# Refining an antibody Fv against Csx16

The target was the CRISPR-associated protein Csx16 from Betaproteobacteria, possibly a single domain of it.

Target sequence: MTTYFVSRHTGAIEWIKQQPQWQIDEFTQHLDVTRIQAGDMVLGTLPLHLAAEVCSRGAKFYFGAVLD

Starting Fv: VH: EVHLLESGGNLVQPGGSLRLSCAASGFTLSGYVMSWVRQAPGKGLEWVSGVEEVFGEIDYADAVKGRFTITRDNSKNTLYLQMNSLRAEDTAIYYCAKQDLFPSPPPDFSWGQGTLVTVSS VL: DIQMTQSPSSLSASVGDRVTITCQASQDIVYQLAWYQQKPGKAPELRIYDADNLGTGVPSRFSGSGSGTDFTFTISSLQPEDIATYYCQQYVGLRWTFGPGTKVDIK

This is the structural model for those sequences.
Amino acid sequence: MTTYFVSRHTGAIEWIKQQPQWQIDEFTQHLDVTRIQAGDMVLGTLPLHLAAEVCSRGAKFYFGAVLD
Amino acid sequence: EVHLLESGGNLVQPGGSLRLSCAASGFTLSGYVMSWVRQAPGKGLEWVSGVEEVFGEIDYADAVKGRFTITRDNSKNTLYLQMNSLRAEDTAIYYCAKQDLFPSPPPDFSWGQGTLVTVSS
Amino acid sequence: DIQMTQSPSSLSASVGDRVTITCQASQDIVYQLAWYQQKPGKAPELRIYDADNLGTGVPSRFSGSGSGTDFTFTISSLQPEDIATYYCQQYVGLRWTFGPGTKVDIK
Repeated sequence: MTTYFVSRHTGAIEWIKQQPQWQIDEFTQHLDVTRIQAGDMVLGTLPLHLAAEVCSRGAKFYFGAVLD
Repeated sequence: EVHLLESGGNLVQPGGSLRLSCAASGFTLSGYVMSWVRQAPGKGLEWVSGVEEVFGEIDYADAVKGRFTITRDNSKNTLYLQMNSLRAEDTAIYYCAKQDLFPSPPPDFSWGQGTLVTVSS
Repeated sequence: DIQMTQSPSSLSASVGDRVTITCQASQDIVYQLAWYQQKPGKAPELRIYDADNLGTGVPSRFSGSGSGTDFTFTISSLQPEDIATYYCQQYVGLRWTFGPGTKVDIK
């Protein structure tokens, strides 16, 4: 299981690193959805079609999907 | 224990102003989406405005944009809604609502009990 | 804005009946959907989050399903204390929208 954090906001990155309940394996500004495997977790912001693709691959996506 | 307590609801004339407060206890406002949701008498739920500080986003329903301002004071752990140029259609119970920005077991989608705003001549 | 619709607008059922309410979103919201119960004079209370997860302390007779645009809320065996109005809510980003509500009564 791999947990991704997808954001360009340095403040959001710094905030999530201080949260003991979250252990982020990879920080990226642009998610490569082809790497997503079942049981993975994606936090942050994505276009809606990428959020749907993350979920179709058996992973979970949390927070704001943006409208295309 | 998580609590949200709204205050500041009152009777005002059209064109008037009010400031609503939502005092939070049992959690800090950071890390959550904090929102105002209203319900006119006998009607459904209507989102008014929301804010979260992790990504720095603020937004408003079209019906209130330009008239209402959502703010937070982290030193008082309090959410505010400044309402200007009030209209009769703004008459509602105003709820403060909280959602987890990211899932944390157990997730907490909490609401206050509301404060009544009446806009009438 | 993402529009939410609900069916039916109201229903009456007997104690012990299975109750089903549906909700549709005007665009794909993946699974970012909650179901709330609201009793007169009270704030809404969470029943289901992320389409199919039970809220904390919520009885197991409540359930949710669906993804994308079509969602279902079920009470497997209606109890007298379940008389309320039920709302679906999408929470993609900050701009929440609610369904118009479904009033559930006992026959």

Nothing here was measured: every structure and outcome is a computed prediction. Antibody residues carry H: or L: for the heavy or light chain, while target residues have no prefix. Numbering runs sequentially along each chain.

In the starting design, H:Phe102 of CDR-H3 sat among hydrophobic target side chains, flanked by H:Leu101 on Phe63 and H:Pro103 on Tyr62. From CDR-H2, H:Val54 and H:Phe55 met the helix bearing Ala12. In the light chain, L:Val30 and L:Tyr31 lay against Cys55 of another helix, and L:Val92 against Ala65.

## Round 1: H:F102N

The substitution H:F102N replaced a ring that touched Phe5, Trp15, Ile16, Trp22, Leu43 and Phe63. Computed binding went down, and the starting design remained the parent sequence. The variant could not be placed reliably, but a small polar amide probably could not fill so hydrophobic a pocket.

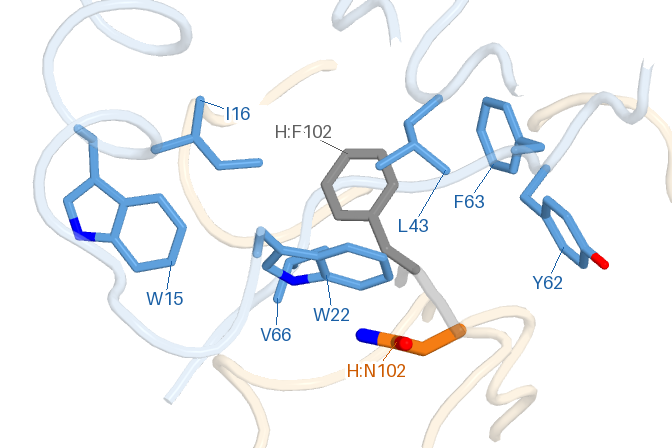
H:F102N near Trp15, Trp22 and Phe63, with the old side chain gray, the new one orange and target residues blue. Dashes in these pictures mark polar contacts in a single prediction; the discussion ignores those that don't recur across predictions.

## Round 2: H:F55A and H:E57L

In CDR-H2, H:F55A removed a ring contacting Phe5, His9, Ala12 and Phe63, while H:E57L replaced a glutamate that grazed Phe63. The pair came out behind in the prediction and was dropped. Its binding geometry was uncertain. Losing the ring seemed the likelier cause, though neither substitution was tested alone.

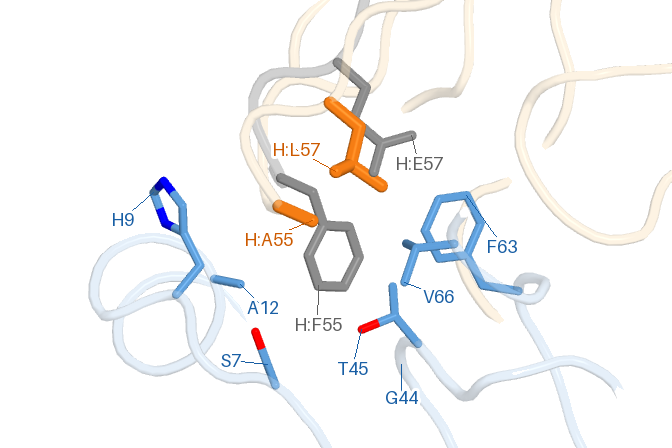
H:F55A and H:E57L near His9, Ala12 and Phe63.

## Round 3: H:V54F and L:Q32V

H:V54F enlarged a valine resting on Ala12 and Trp15, and L:Q32V replaced a glutamine in faint contact with Phe61 and Phe63. Computed binding went down, so neither was kept. No dependable structure emerged; crowding at the helix and loss of the glutamine's polar group were both possible explanations.

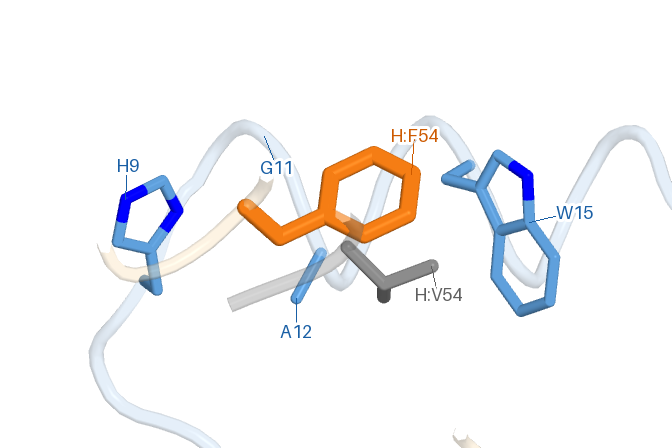
H:V54F beside Ala12 and Trp15.

## Round 4: L:V92K

L:V92K put lysine where a CDR-L3 valine met Ala65. It came out behind the parent sequence in the prediction and was discarded. The new contacts were unresolved, but a long, charged side chain plausibly suited this nonpolar spot poorly.

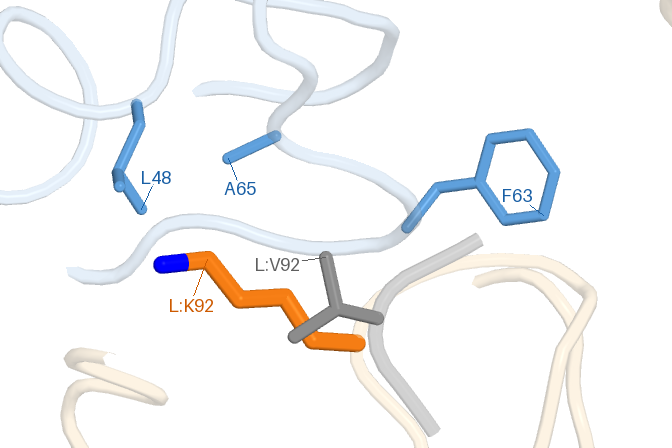
L:V92K near Leu48, Phe63 and Ala65.

## Round 5: L:D28Q

In CDR-L1, L:D28Q replaced an aspartate that only brushed Leu48 and Ala52. Computed binding held about level, and the parent sequence stayed. The glutamine settled against Ala52, a contact apparently too peripheral to matter.

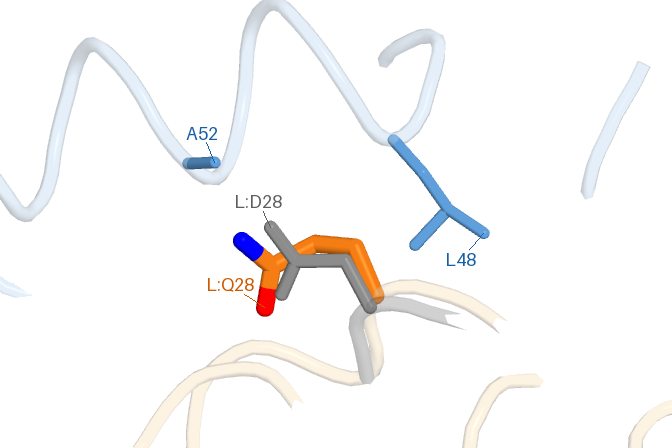
L:D28Q beside Leu48 and Ala52.

## Round 6: L:G93I

L:G93I added a side chain where a CDR-L3 glycine scarcely reached Gly64 and Ala65. Computed binding went up, making this the parent sequence.

The isoleucine lay against Ala65 and Leu67, probably burying nonpolar surface that glycine left open. Elsewhere, H:Val33 gained contact with Phe63 and H:Phe102 with Tyr62, and L:Gln32 hydrogen-bonded to the Phe61 backbone, while H:Phe55 lost contact with His9.

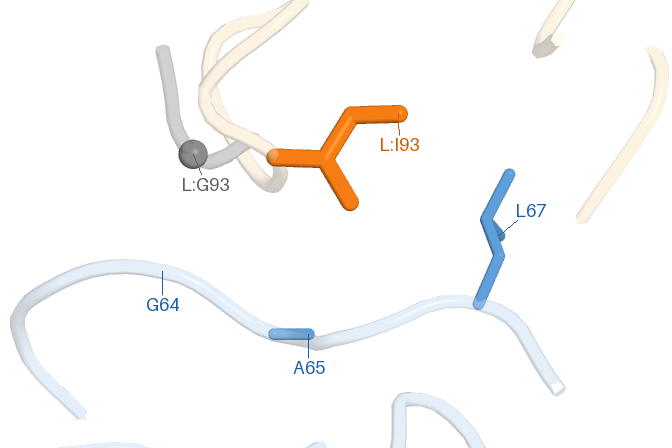
L:G93I beside Gly64, Ala65 and Leu67.

## Round 7: H:S104T and L:Y31M

H:S104T added a methyl group to a CDR-H3 serine that skimmed Gln21. L:Y31M replaced a tyrosine that touched Cys55 and hydrogen-bonded to the Phe61 backbone. The prediction was essentially unchanged, and neither was retained.

Threonine contacted Gln21 and Trp22, but methionine found no lasting partner and L:Gln32 lost its hydrogen bond. These changes may have cancelled, or each may have been minor.

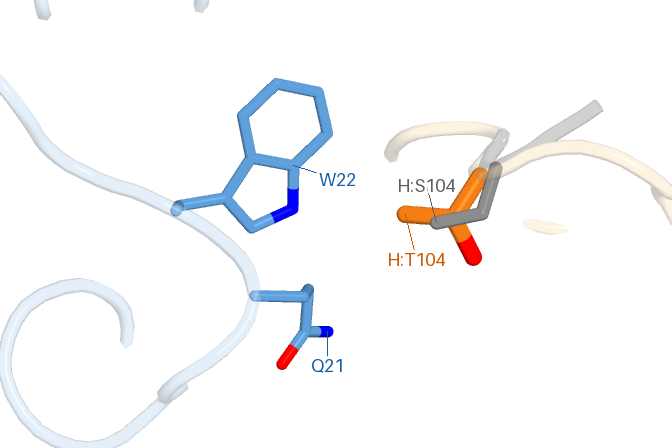
H:S104T beside Gln21 and Trp22.

## Round 8: H:V54W and H:F102V

H:V54W put a bulky indole where valine met Ala12 and Trp15, and H:F102V shrank the residue in the hydrophobic pocket. Computed binding went down sharply, and the pair was rejected. The model gave no trustworthy arrangement. An underfilled pocket and a crowded helix would fit rounds 1 and 3, but their shares could not be separated.

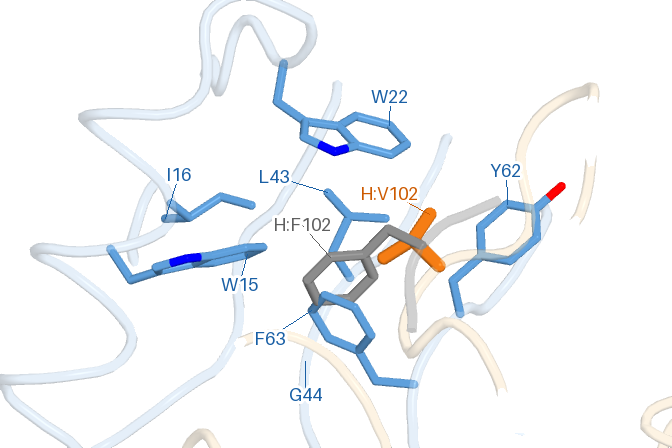
H:F102V near Trp15, Trp22, Leu43 and Phe63.

## Round 9: H:F55Y and L:Y31F

H:F55Y added a hydroxyl to the ring now touching Phe5, Ala12, Gly44, Thr45 and Phe63. L:Y31F removed one from the tyrosine at Cys55 and Phe61. In the prediction this variant came out behind, leaving the parent sequence in place. Its contacts could not be established, though burying an unpaired hydroxyl at H:55 may have been costly.

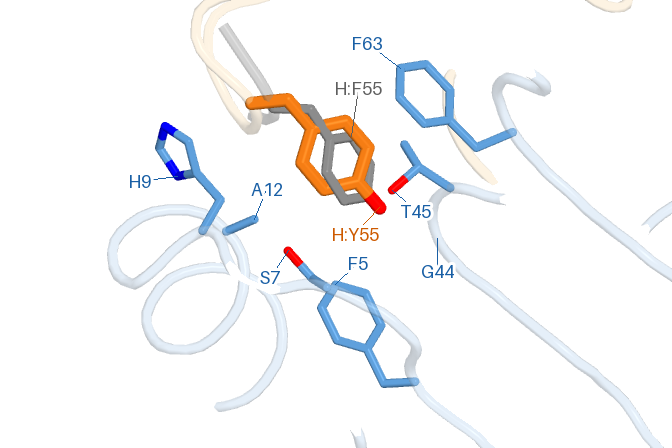
H:F55Y near Phe5, Ala12, Thr45 and Phe63.

## Round 10: H:F55K

H:F55K alone exchanged that same ring, between Ala12 and Phe63, for lysine. It came out far behind in the prediction and was dropped. Although no clear binding mode remained, the result suggested that a flexible, charged chain could not stand in for a flat hydrophobic ring here.

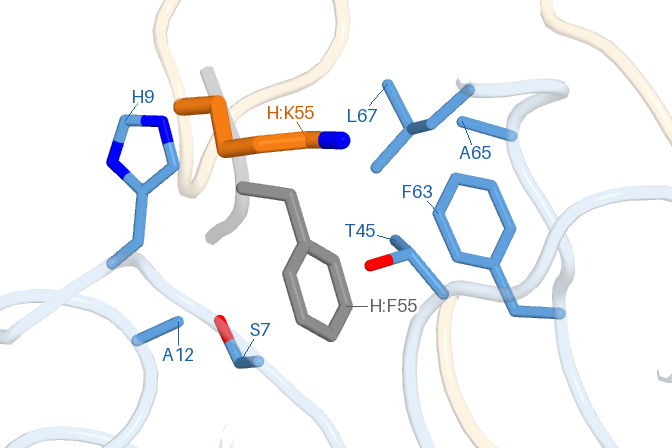
H:F55K near His9, Ala12 and Phe63.

## Round 11: L:Y31I

L:Y31I replaced the tyrosine that contacted Cys55 and the Phe61 backbone. Computed binding hardly moved, and the parent sequence was retained. Isoleucine made no consistent target contact, implying that the tyrosine's interactions were dispensable and pointing toward H:F55Y as the problem in round 9.

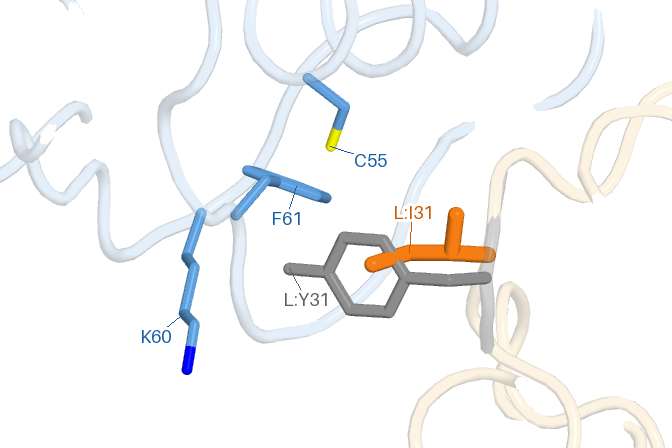
L:Y31I near Cys55, Lys60 and Phe61.

## Round 12: H:V33I and L:Y31Q

H:V33I lengthened a CDR-H1 valine on Phe63, while L:Y31Q again replaced the tyrosine at Cys55 and Phe61. Together they came out ahead in the prediction, and both entered the parent sequence.

Isoleucine kept the Phe63 contact, and glutamine had no stable partner at this stage. The extra carbon may have improved the fit, but the contacts did not show which substitution helped.

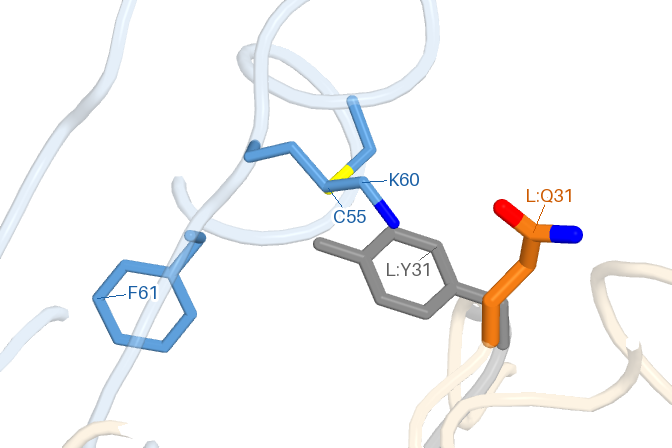
L:Y31Q near Cys55, Lys60 and Phe61.

## Round 13: L:V30T

L:V30T swapped a methyl for a hydroxyl in a CDR-L1 residue then touching Ala52 and Cys55. Computed binding went up, and the substitution was carried forward. Threonine lay on Ala51 and Cys55, while L:Gln27 gained contact with Leu48 and L:Asp28 with Ala52. The loop may have settled more closely along the helix.

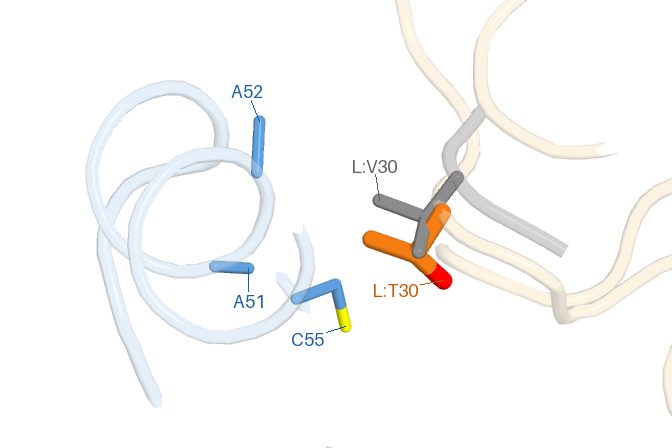
L:V30T beside Ala51, Ala52 and Cys55.

## Round 14: H:I33V and H:F102W

H:I33V restored the valine at Phe63, and H:F102W enlarged the ring in the hydrophobic pocket. The combination came out behind in the prediction and was set aside.

Valine still touched Phe63. Tryptophan gained a hydrogen bond to the Tyr62 backbone but lost Ile16 and Phe63, and H:Phe55 lost Phe5. The indole probably fitted less well, although the reversion may also have contributed.

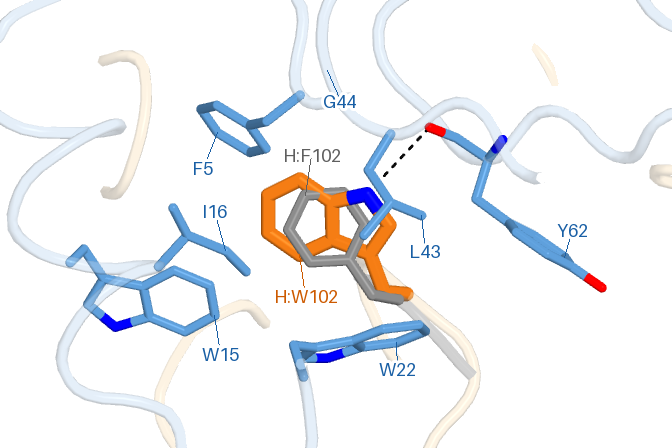
H:F102W among Phe5, Trp15, Trp22 and Tyr62.

## Round 15: L:Q27W and L:D50F

L:Q27W replaced a glutamine on Leu48, and L:D50F replaced a CDR-L2 aspartate that touched and hydrogen-bonded to Tyr62. Computed binding went down steeply, so the parent sequence stood.

Tryptophan stayed on Leu48, phenylalanine contacted Lys60 and Tyr62, and L:Gln31 gained a hydrogen bond to Lys60. Losing the aspartate's hydrogen bond and its charge near Lys60 may have outweighed these contacts, though the tryptophan could have shared the blame.

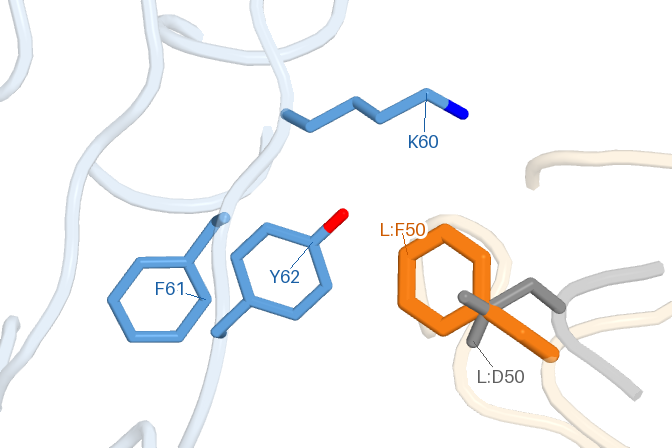
L:D50F near Lys60, Phe61 and Tyr62.

## Round 16: H:E52V and L:D28V

H:E52V replaced a CDR-H2 glutamate lying on Phe63, and L:D28V an aspartate on Ala52. This pair came out ahead in the prediction and joined the parent sequence.

H:Val52 kept the Phe63 contact, whereas L:Val28 only grazed Leu48 and Ala52. The H:Phe55 backbone gained a hydrogen bond to His9, H:Leu101 reached Trp15, and L:Thr30 reached Phe61. Removing a charge beside an aromatic ring plausibly helped, but neither substitution was isolated.

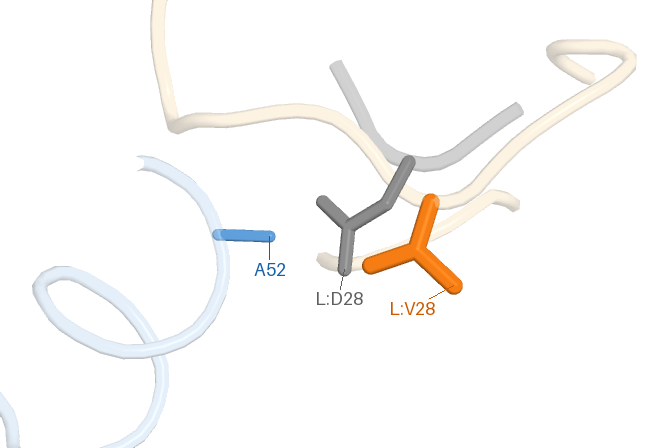
L:D28V near Ala52.

## Round 17: H:G31T and H:F102Y

H:G31T replaced a CDR-H1 glycine at the edge of Trp15, and H:F102Y added a hydroxyl to the pocket-filling ring. Computed binding went down, and both were discarded.

Threonine contacted Trp15. Tyrosine touched Trp22, Met41, Leu43 and Tyr62 but lost Phe5, Trp15, Ile16 and Phe63. H:Ile33 also left Phe63, and H:Val54 left Ala12. The hydroxyl may have displaced the ring, although the threonine's role remained open.

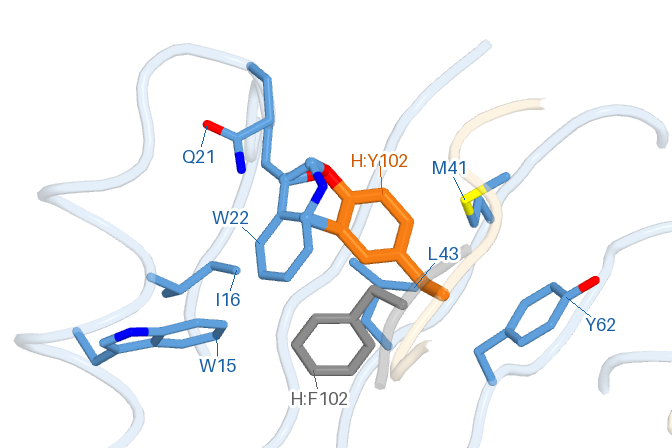
H:F102Y near Trp22, Met41, Leu43 and Tyr62.

## The resulting design

The best design was that of round 16, which came out far ahead of the start in the prediction. It carried H:V33I, H:E52V, L:D28V, L:V30T, L:Y31Q and L:G93I.

Final Fv: VH: EVHLLESGGNLVQPGGSLRLSCAASGFTLSGYIMSWVRQAPGKGLEWVSGVVEVFGEIDYADAVKGRFTITRDNSKNTLYLQMNSLRAEDTAIYYCAKQDLFPSPPPDFSWGQGTLVTVSS VL: DIQMTQSPSSLSASVGDRVTITCQASQVITQQLAWYQQKPGKAPELRIYDADNLGTGVPSRFSGSGSGTDFTFTISSLQPEDIATYYCQQYVILRWTFGPGTKVDIK

In its model, L:Gln31 now touched Lys60 and hydrogen-bonded to the Phe61 backbone. L:Gln32 bonded to the Phe63 backbone, and L:Val92 paired backbone to backbone with Ala65.

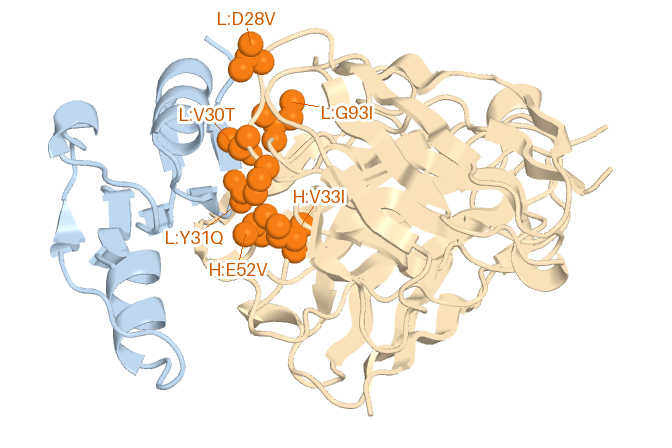
The final complex, with the target pale blue, the Fv pale orange and side chains differing from the start as orange spheres.

## What this target wants from a binder

The predictions favored phenylalanine at H:102, in the pocket lined by Trp15, Trp22 and Leu43, and at H:55, between Ala12 and Phe63. Around these anchors they favored aliphatic side chains: H:Ile33, H:Val52 and H:Leu101 on Phe63, H:Val54 on Ala12 and Trp15, and L:Ile93 on Ala65 and Leu67. Polar residues suited the rim, with L:Thr30 on the Cys55 helix and L:Asp50 at Tyr62, while L:28 and L:31 tolerated varied chemistry.

The predictions argued against replacing either phenylalanine, even with another aromatic, and against lysine at L:92. On the weaker evidence of paired substitutions, they also disfavored bulky rings at H:54, L:27 and L:50.